Designing a minibinder against Bcer98_0913

The binder covers a surface of the Bacillus cytotoxicus UPF0738 protein Bcer98_0913 where strands, loops and helices meet, mixing hydrophobic side chains with polar and charged ones.

Target sequence: MQNKIQVKSVKERENALIFCAENTEIEVKELTARNHVLVDSDHLSFLYILENESSFVYVSIPHTCWEAMREAMQQDKKMFVHVNDMEIELEQLKEELEYLIRNIEGNANYGEELVSAVEKVFL

Starting binder, 81 residues: GEEEAERIRREAMAAYAELAPGFREEYGLTPEQARQLSWRFRVLVEAVLNGFFIPEPDPDGDDPLDKIMIELEKVLKAIMQ

Computed backbone of the complex, before any changes:
Amino acid sequence: MQNKIQVKSVKERENALIFCAENTEIEVKELTARNHVLVDSDHLSFLYILENESSFVYVSIPHTCWEAMREAMQQDKKMFVHVNDMEIELEQLKEELEYLIRNIEGNANYGEELVSAVEKVFL
Amino acid sequence: GEEEAERIRREAMAAYAELAPGFREEYGLTPEQARQLSWRFRVLVEAVLNGFFIPEPDPDGDDPLDKIMIELEKVLKAIMQ
């Protein structure tokens, strides 16, 4: 079973985008950003890595949030996840996504549906 | 399942422990680079076990960690077979 924080919606502030996640029993108080993004092709999601002492916790950003995320990236807004009344900045998310999107373009290894969704929104 | 995933973690980390000193010496890794290599390998192992994709390392870049990660991916694939 994956150690996931599931984003469900977005909320916009003047200079920030907030990924609103469902509550979790995962201990979130000690999570720190690790400036790294993975791809979950099965759920059409990007996973931002957070870490507590010895575990990775993945913030799952589903494709339904990607248009708002693209706009926030274009406006150079900070991006945060809100979970269990905590806000954690997803540092370097823009930069990591820009690198990852170039990796995905035209790359069938990520799966046709994932590649198509990424190209539609970001390219 | 969970028992097989834990075995793969153990085997992967054991292989890493055996190989890492040679990589550190060969590429002259700083302590910070060595720490980052260990972290990147942990990410790789968990990504493979969960079916996630990591960004591909750049074999033509200047980062020695990318060259090492390409070799470690081969080791992990062998363990997974």

All structures and outcomes here are computed predictions, untested by experiment. Each candidate edits binder residues in the reference, the best design so far. The first reference is the starting binder, which meets the target through helix 2 and the following loop.

1. Carrying Gln36 to Tyr and Val43 to Ala, the binder forms a weaker predicted interaction than the reference does. Val43, on helix 2, rests against target Leu38, Ile49 and Phe56, whereas alanine reaches only Phe56. Neither residue at position 36 makes steady contact, so lost hydrophobic packing is a plausible cause in this setting.

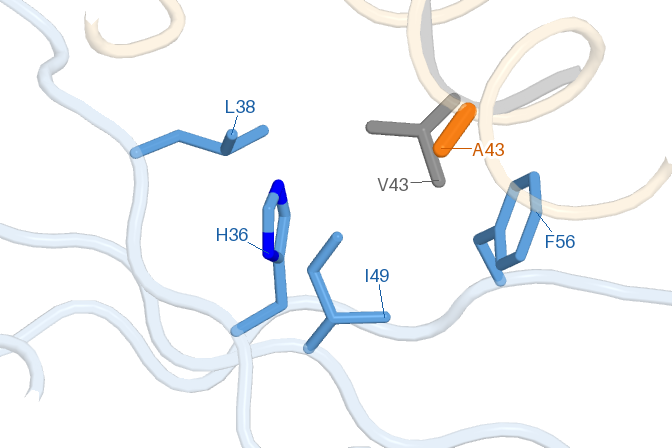
Val43 to Ala, with the old side chain gray, the new one orange, and target His36, Leu38, Ile49 and Phe56 blue. Here and below, any dashes link polar atoms that lie close in one sampled model; some don't hold up in repeat predictions, and the text doesn't count them.

2. Given Asn50 to Ser and Glu56 to Tyr, predicted binding drops sharply. Serine keeps the contact with target Gln2. In the binder's loop, Glu56 hydrogen-bonds to target Asn107 and, through its backbone, to target Tyr99 and Asn103; tyrosine trades these for target Asn109. The binder shifts, and its Arg42 loses a salt bridge with target Glu51.

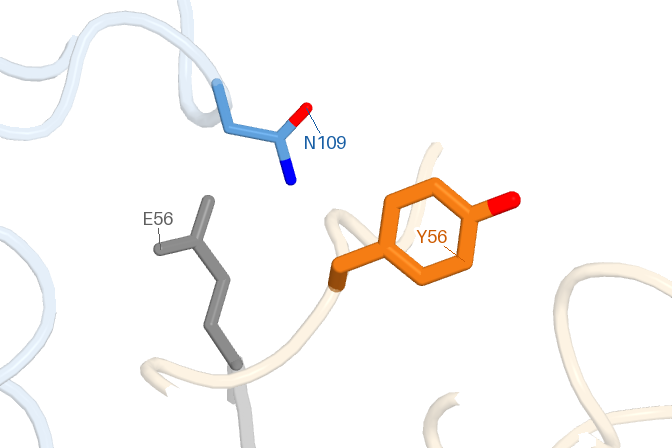
Glu56 to Tyr beside target Asn109, with the old binder laid onto the new pose.

3. The pairing of Val43 to Ala with Phe52 to Glu is predicted to reduce affinity greatly. In the reference, loop residue Phe52 lies against target Gln2, Leu38, Asp40, Leu47 and Tyr58. This candidate cannot be placed reliably, so its contacts are unknown, but a carboxylate probably suits neither the leucines nor the acidic aspartate.

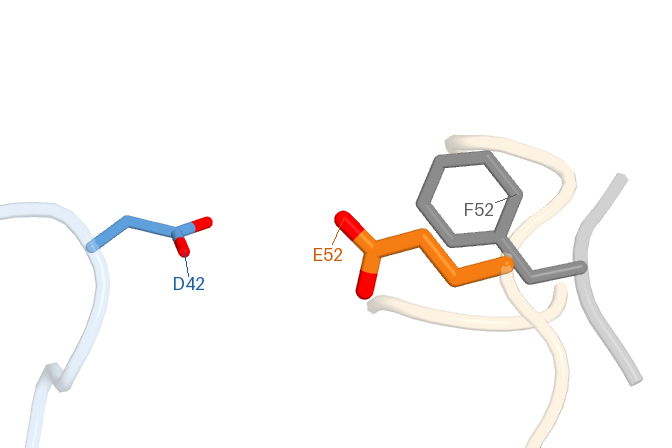
Phe52 to Glu with target Asp42, the old binder overlaid on the new pose.

4. The thing to know about Arg42 to Asn with Glu56 to Tyr is that it weakens the modelled interaction. Asparagine still touches target Phe56 but cannot form the salt bridge with target Glu51. Tyrosine gives up the hydrogen bonds of Glu56 and meets target Leu38 as the binder shifts. Either loss could matter.

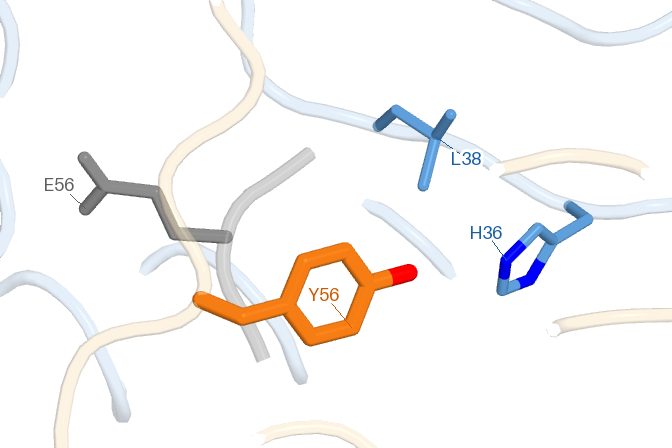
Glu56 to Tyr near target His36 and Leu38, with the old binder superimposed on the new pose.

5. With Phe52 to Met and Phe53 to Met, the predicted interaction is far weaker than the reference's. Met52 keeps both target leucines but loses target Gln2, Asp40 and Tyr58. Met53 preserves the backbone hydrogen bond to target Val39 while losing target Ser41. Flexible chains may fill these sites less well than flat rings.

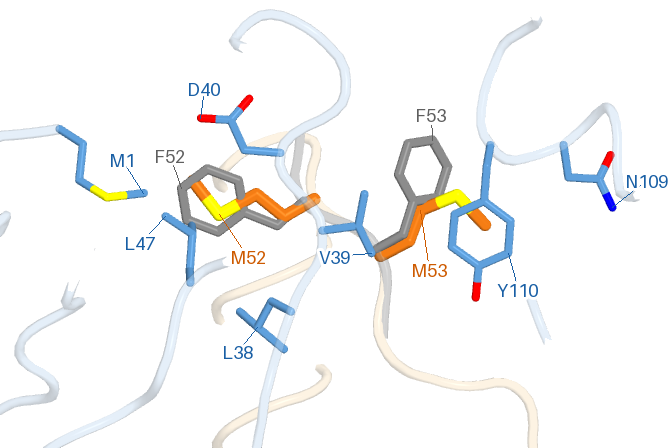
Phe52 to Met and Phe53 to Met among target Leu38, Val39, Asp40, Leu47 and Tyr110.

6. Given Trp39 to Val and Val43 to Ala, predicted binding rises. Binder Val39 still touches target Arg34 and His36, but lacks tryptophan's contacts with target Ile49 and Phe56 and its hydrogen bond to target Glu51. Ala43 only grazes the surface. The contacts do not explain the gain, though shrinking both helix neighbours may let them settle together. This candidate becomes the reference.

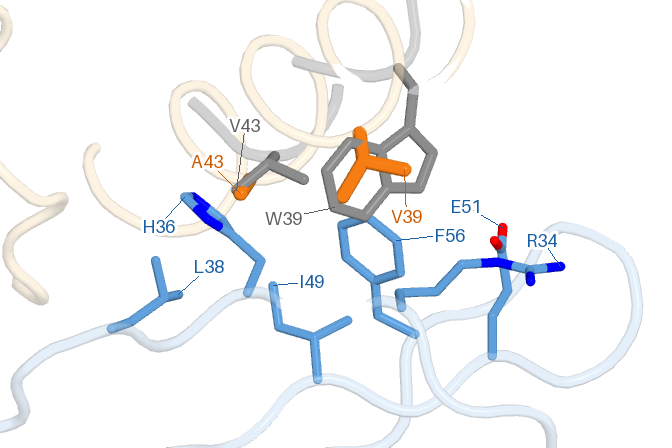
Trp39 to Val and Val43 to Ala facing target Arg34, His36, Leu38, Ile49, Glu51 and Phe56.

7. Combining Gln36 to Tyr with Phe52 to Trp enhances computed affinity. Where glutamine has no lasting contact, Tyr36 now lies against target Asn35 and His36 and hydrogen-bonds to both, as well as to target Glu96. The larger ring of Trp52 regains target Tyr58, a contact lost in candidate 6. Either edit may contribute, and both carry forward.

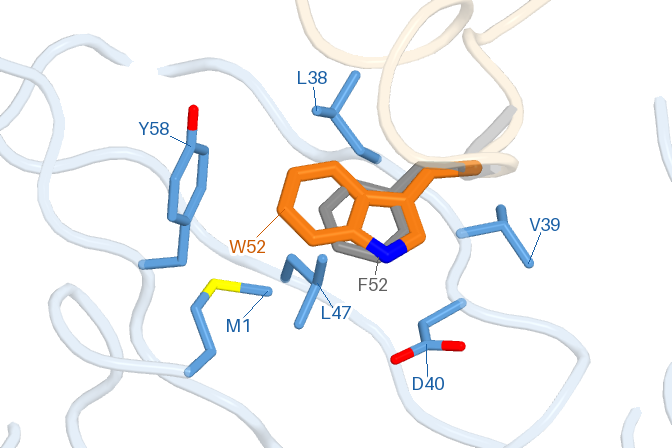
Phe52 to Trp among target Met1, Leu38, Asp40, Leu47 and Tyr58.

8. The point about Ala5 to Lys with Ile54 to Ala is that it strengthens the predicted interaction. Position 5, on helix 1, has no steady contact either way. In the loop, Ile54 touches target Leu38 and makes a backbone hydrogen bond to target Tyr110; alanine merely brushes both. Binder Ala47 now reaches that leucine, so trimming the loop may make room for helix 2, although neither edit is tested alone. Both enter the reference.

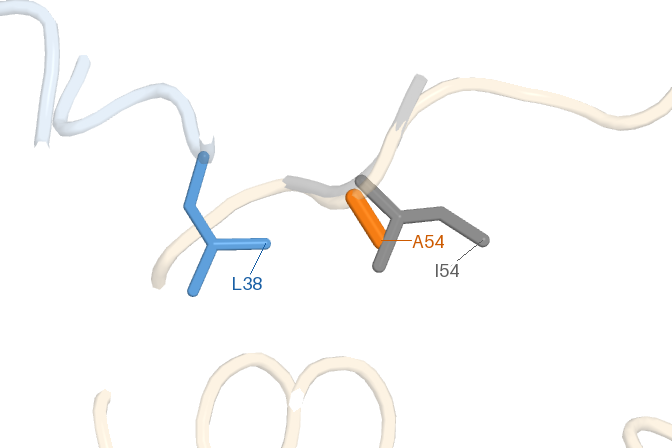
Ile54 to Ala beside target Leu38.

9. Carrying Arg42 to Val and Trp52 to Tyr, the binder is expected to bind far more weakly than the reference. Valine retains target Phe56 but forfeits the salt bridge with target Glu51, and the smaller ring at 52 no longer reaches target Tyr58. Charge pairing and aromatic packing disappear together, so their costs cannot be separated.

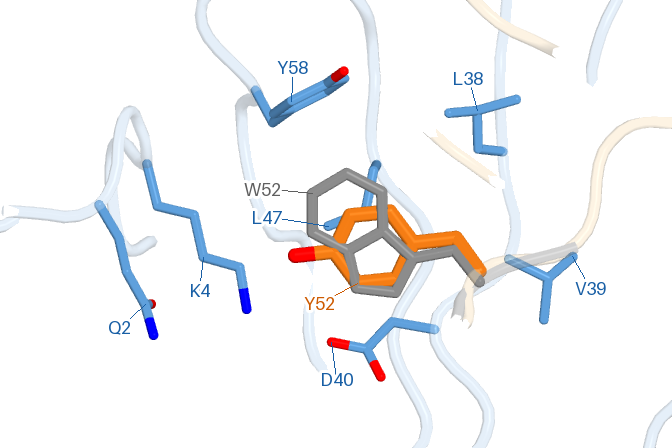
Trp52 to Tyr near target Leu38, Asp40, Leu47 and Tyr58.

10. Given Ala54 to Phe and Glu56 to Tyr, modelled binding falls steeply. Phe54 puts bulk back against target Leu38. Tyr56 keeps the backbone bond to target Tyr99 and leans on target Tyr110, but loses the bonds to target Asn103 and Asn107. Two added rings may crowd the loop.

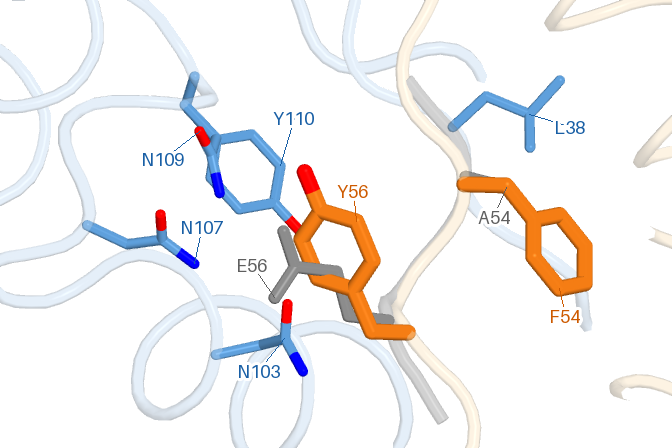
Ala54 to Phe and Glu56 to Tyr with target Leu38, Asn103, Asn107, Asn109 and Tyr110.

11. The variant with Arg40 to Tyr and Glu56 to Gln has greatly reduced predicted affinity. Position 40, on helix 2, touches target His36 with either side chain. Gln56 retains both backbone bonds but loses the bond to target Asn107. That loss, or the removal of either charge, may be responsible.

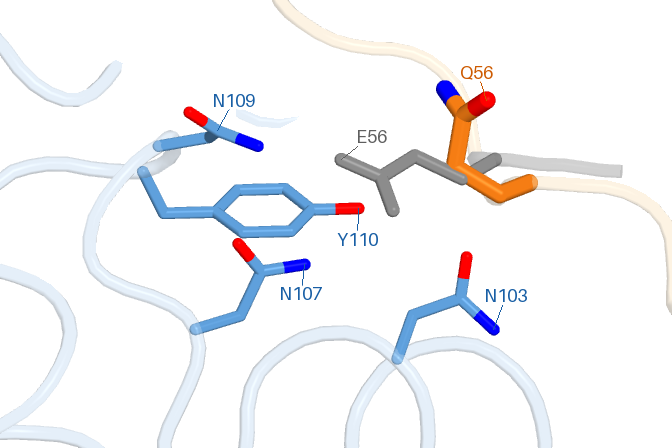
Glu56 to Gln near target Asn103, Asn107, Asn109 and Tyr110.

12. What to know about Trp52 to Met with Glu56 to Gln is that it weakens the computed interaction. Methionine keeps most of tryptophan's partners, losing target Asp40 and adding target Met1. Glutamine here preserves all three hydrogen bonds, which leaves the missing ring or the missing charge as possible causes.

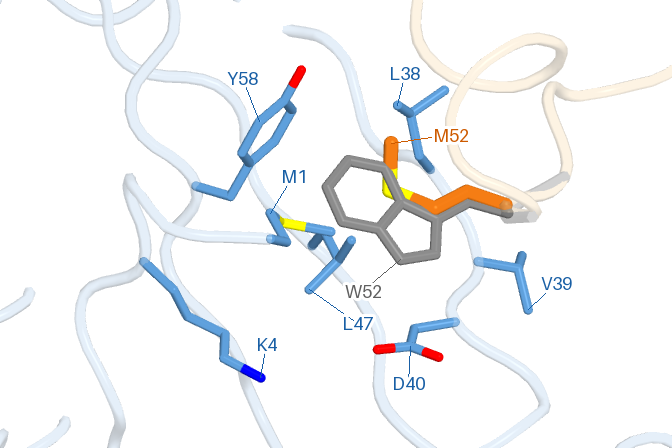
Trp52 to Met among target Met1, Leu38, Asp40, Leu47 and Tyr58.

13. With Trp52 to Tyr and Ala54 to Ile, the predicted interaction is much weaker than the reference's. Tyr52 again misses target Tyr58. Ile54 recovers its packing against target Leu38 and its backbone bond to target Tyr110, while binder Ala43 loses that leucine. The smaller ring and the restored bulk may each carry a cost.

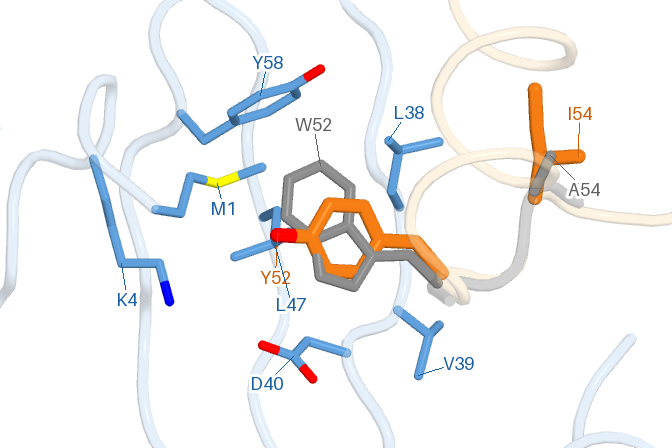
Trp52 to Tyr and Ala54 to Ile near target Leu38, Asp40, Leu47 and Tyr58.

14. Given Trp52 to Phe and Lys74 to Glu, predicted binding drops a long way. Phenylalanine keeps all of tryptophan's partners, and position 74, on helix 3, has no stable contact before or after. The contacts offer little explanation; either reduced ring area or the charge reversal could matter.

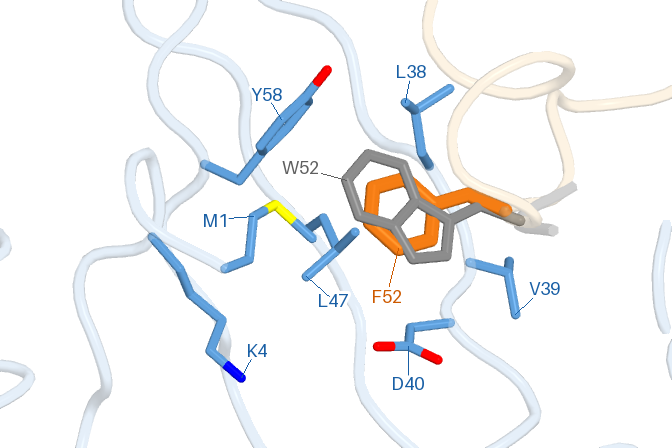
Trp52 to Phe among target Met1, Leu38, Asp40, Leu47 and Tyr58.

Candidate 8 is the best overall, with a confidently modelled interface and far better predicted binding than the start. It carries Ala5 to Lys, Gln36 to Tyr, Trp39 to Val, Val43 to Ala, Phe52 to Trp and Ile54 to Ala.

Final sequence: GEEEKERIRREAMAAYAELAPGFREEYGLTPEQARYLSVRFRALVEAVLNGWFAPEPDPDGDDPLDKIMIELEKVLKAIMQ

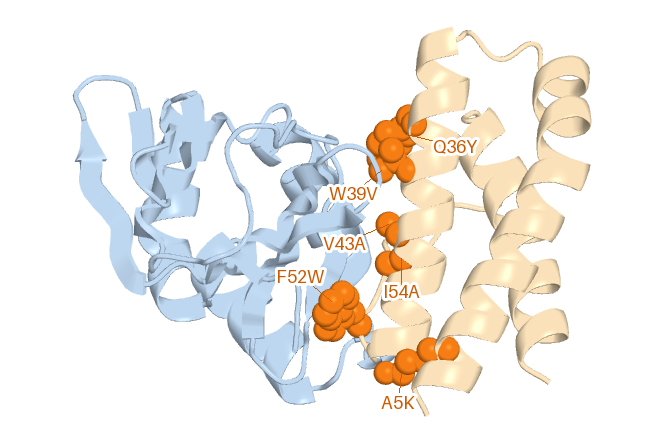
The final complex, with the target pale blue, the binder pale orange and side chains that differ from the start as orange spheres.

Because the edits come in pairs, preferences at single positions are inferences. In the binder's loop, the predictions favor tryptophan at 52, spanning target Leu38, Asp40, Leu47 and Tyr58. They also favor keeping Phe53, whose backbone pairs with target Val39, and Glu56, bonded to target Tyr99, Asn103 and Asn107. Binder Pro55, never varied, covers target His36, Tyr99 and Leu100.

On helix 2, the predictions favor a hydrogen-bonding ring at 36 for target His36 and Glu96, and arginine at 42 opposite target Glu51. Small side chains suit binder positions 39 and 43 together, and loop position 54. The changes to avoid, as modelled, are a smaller or acidic residue at 52, bulk at 54, and replacing the charged residues at 42 and 56.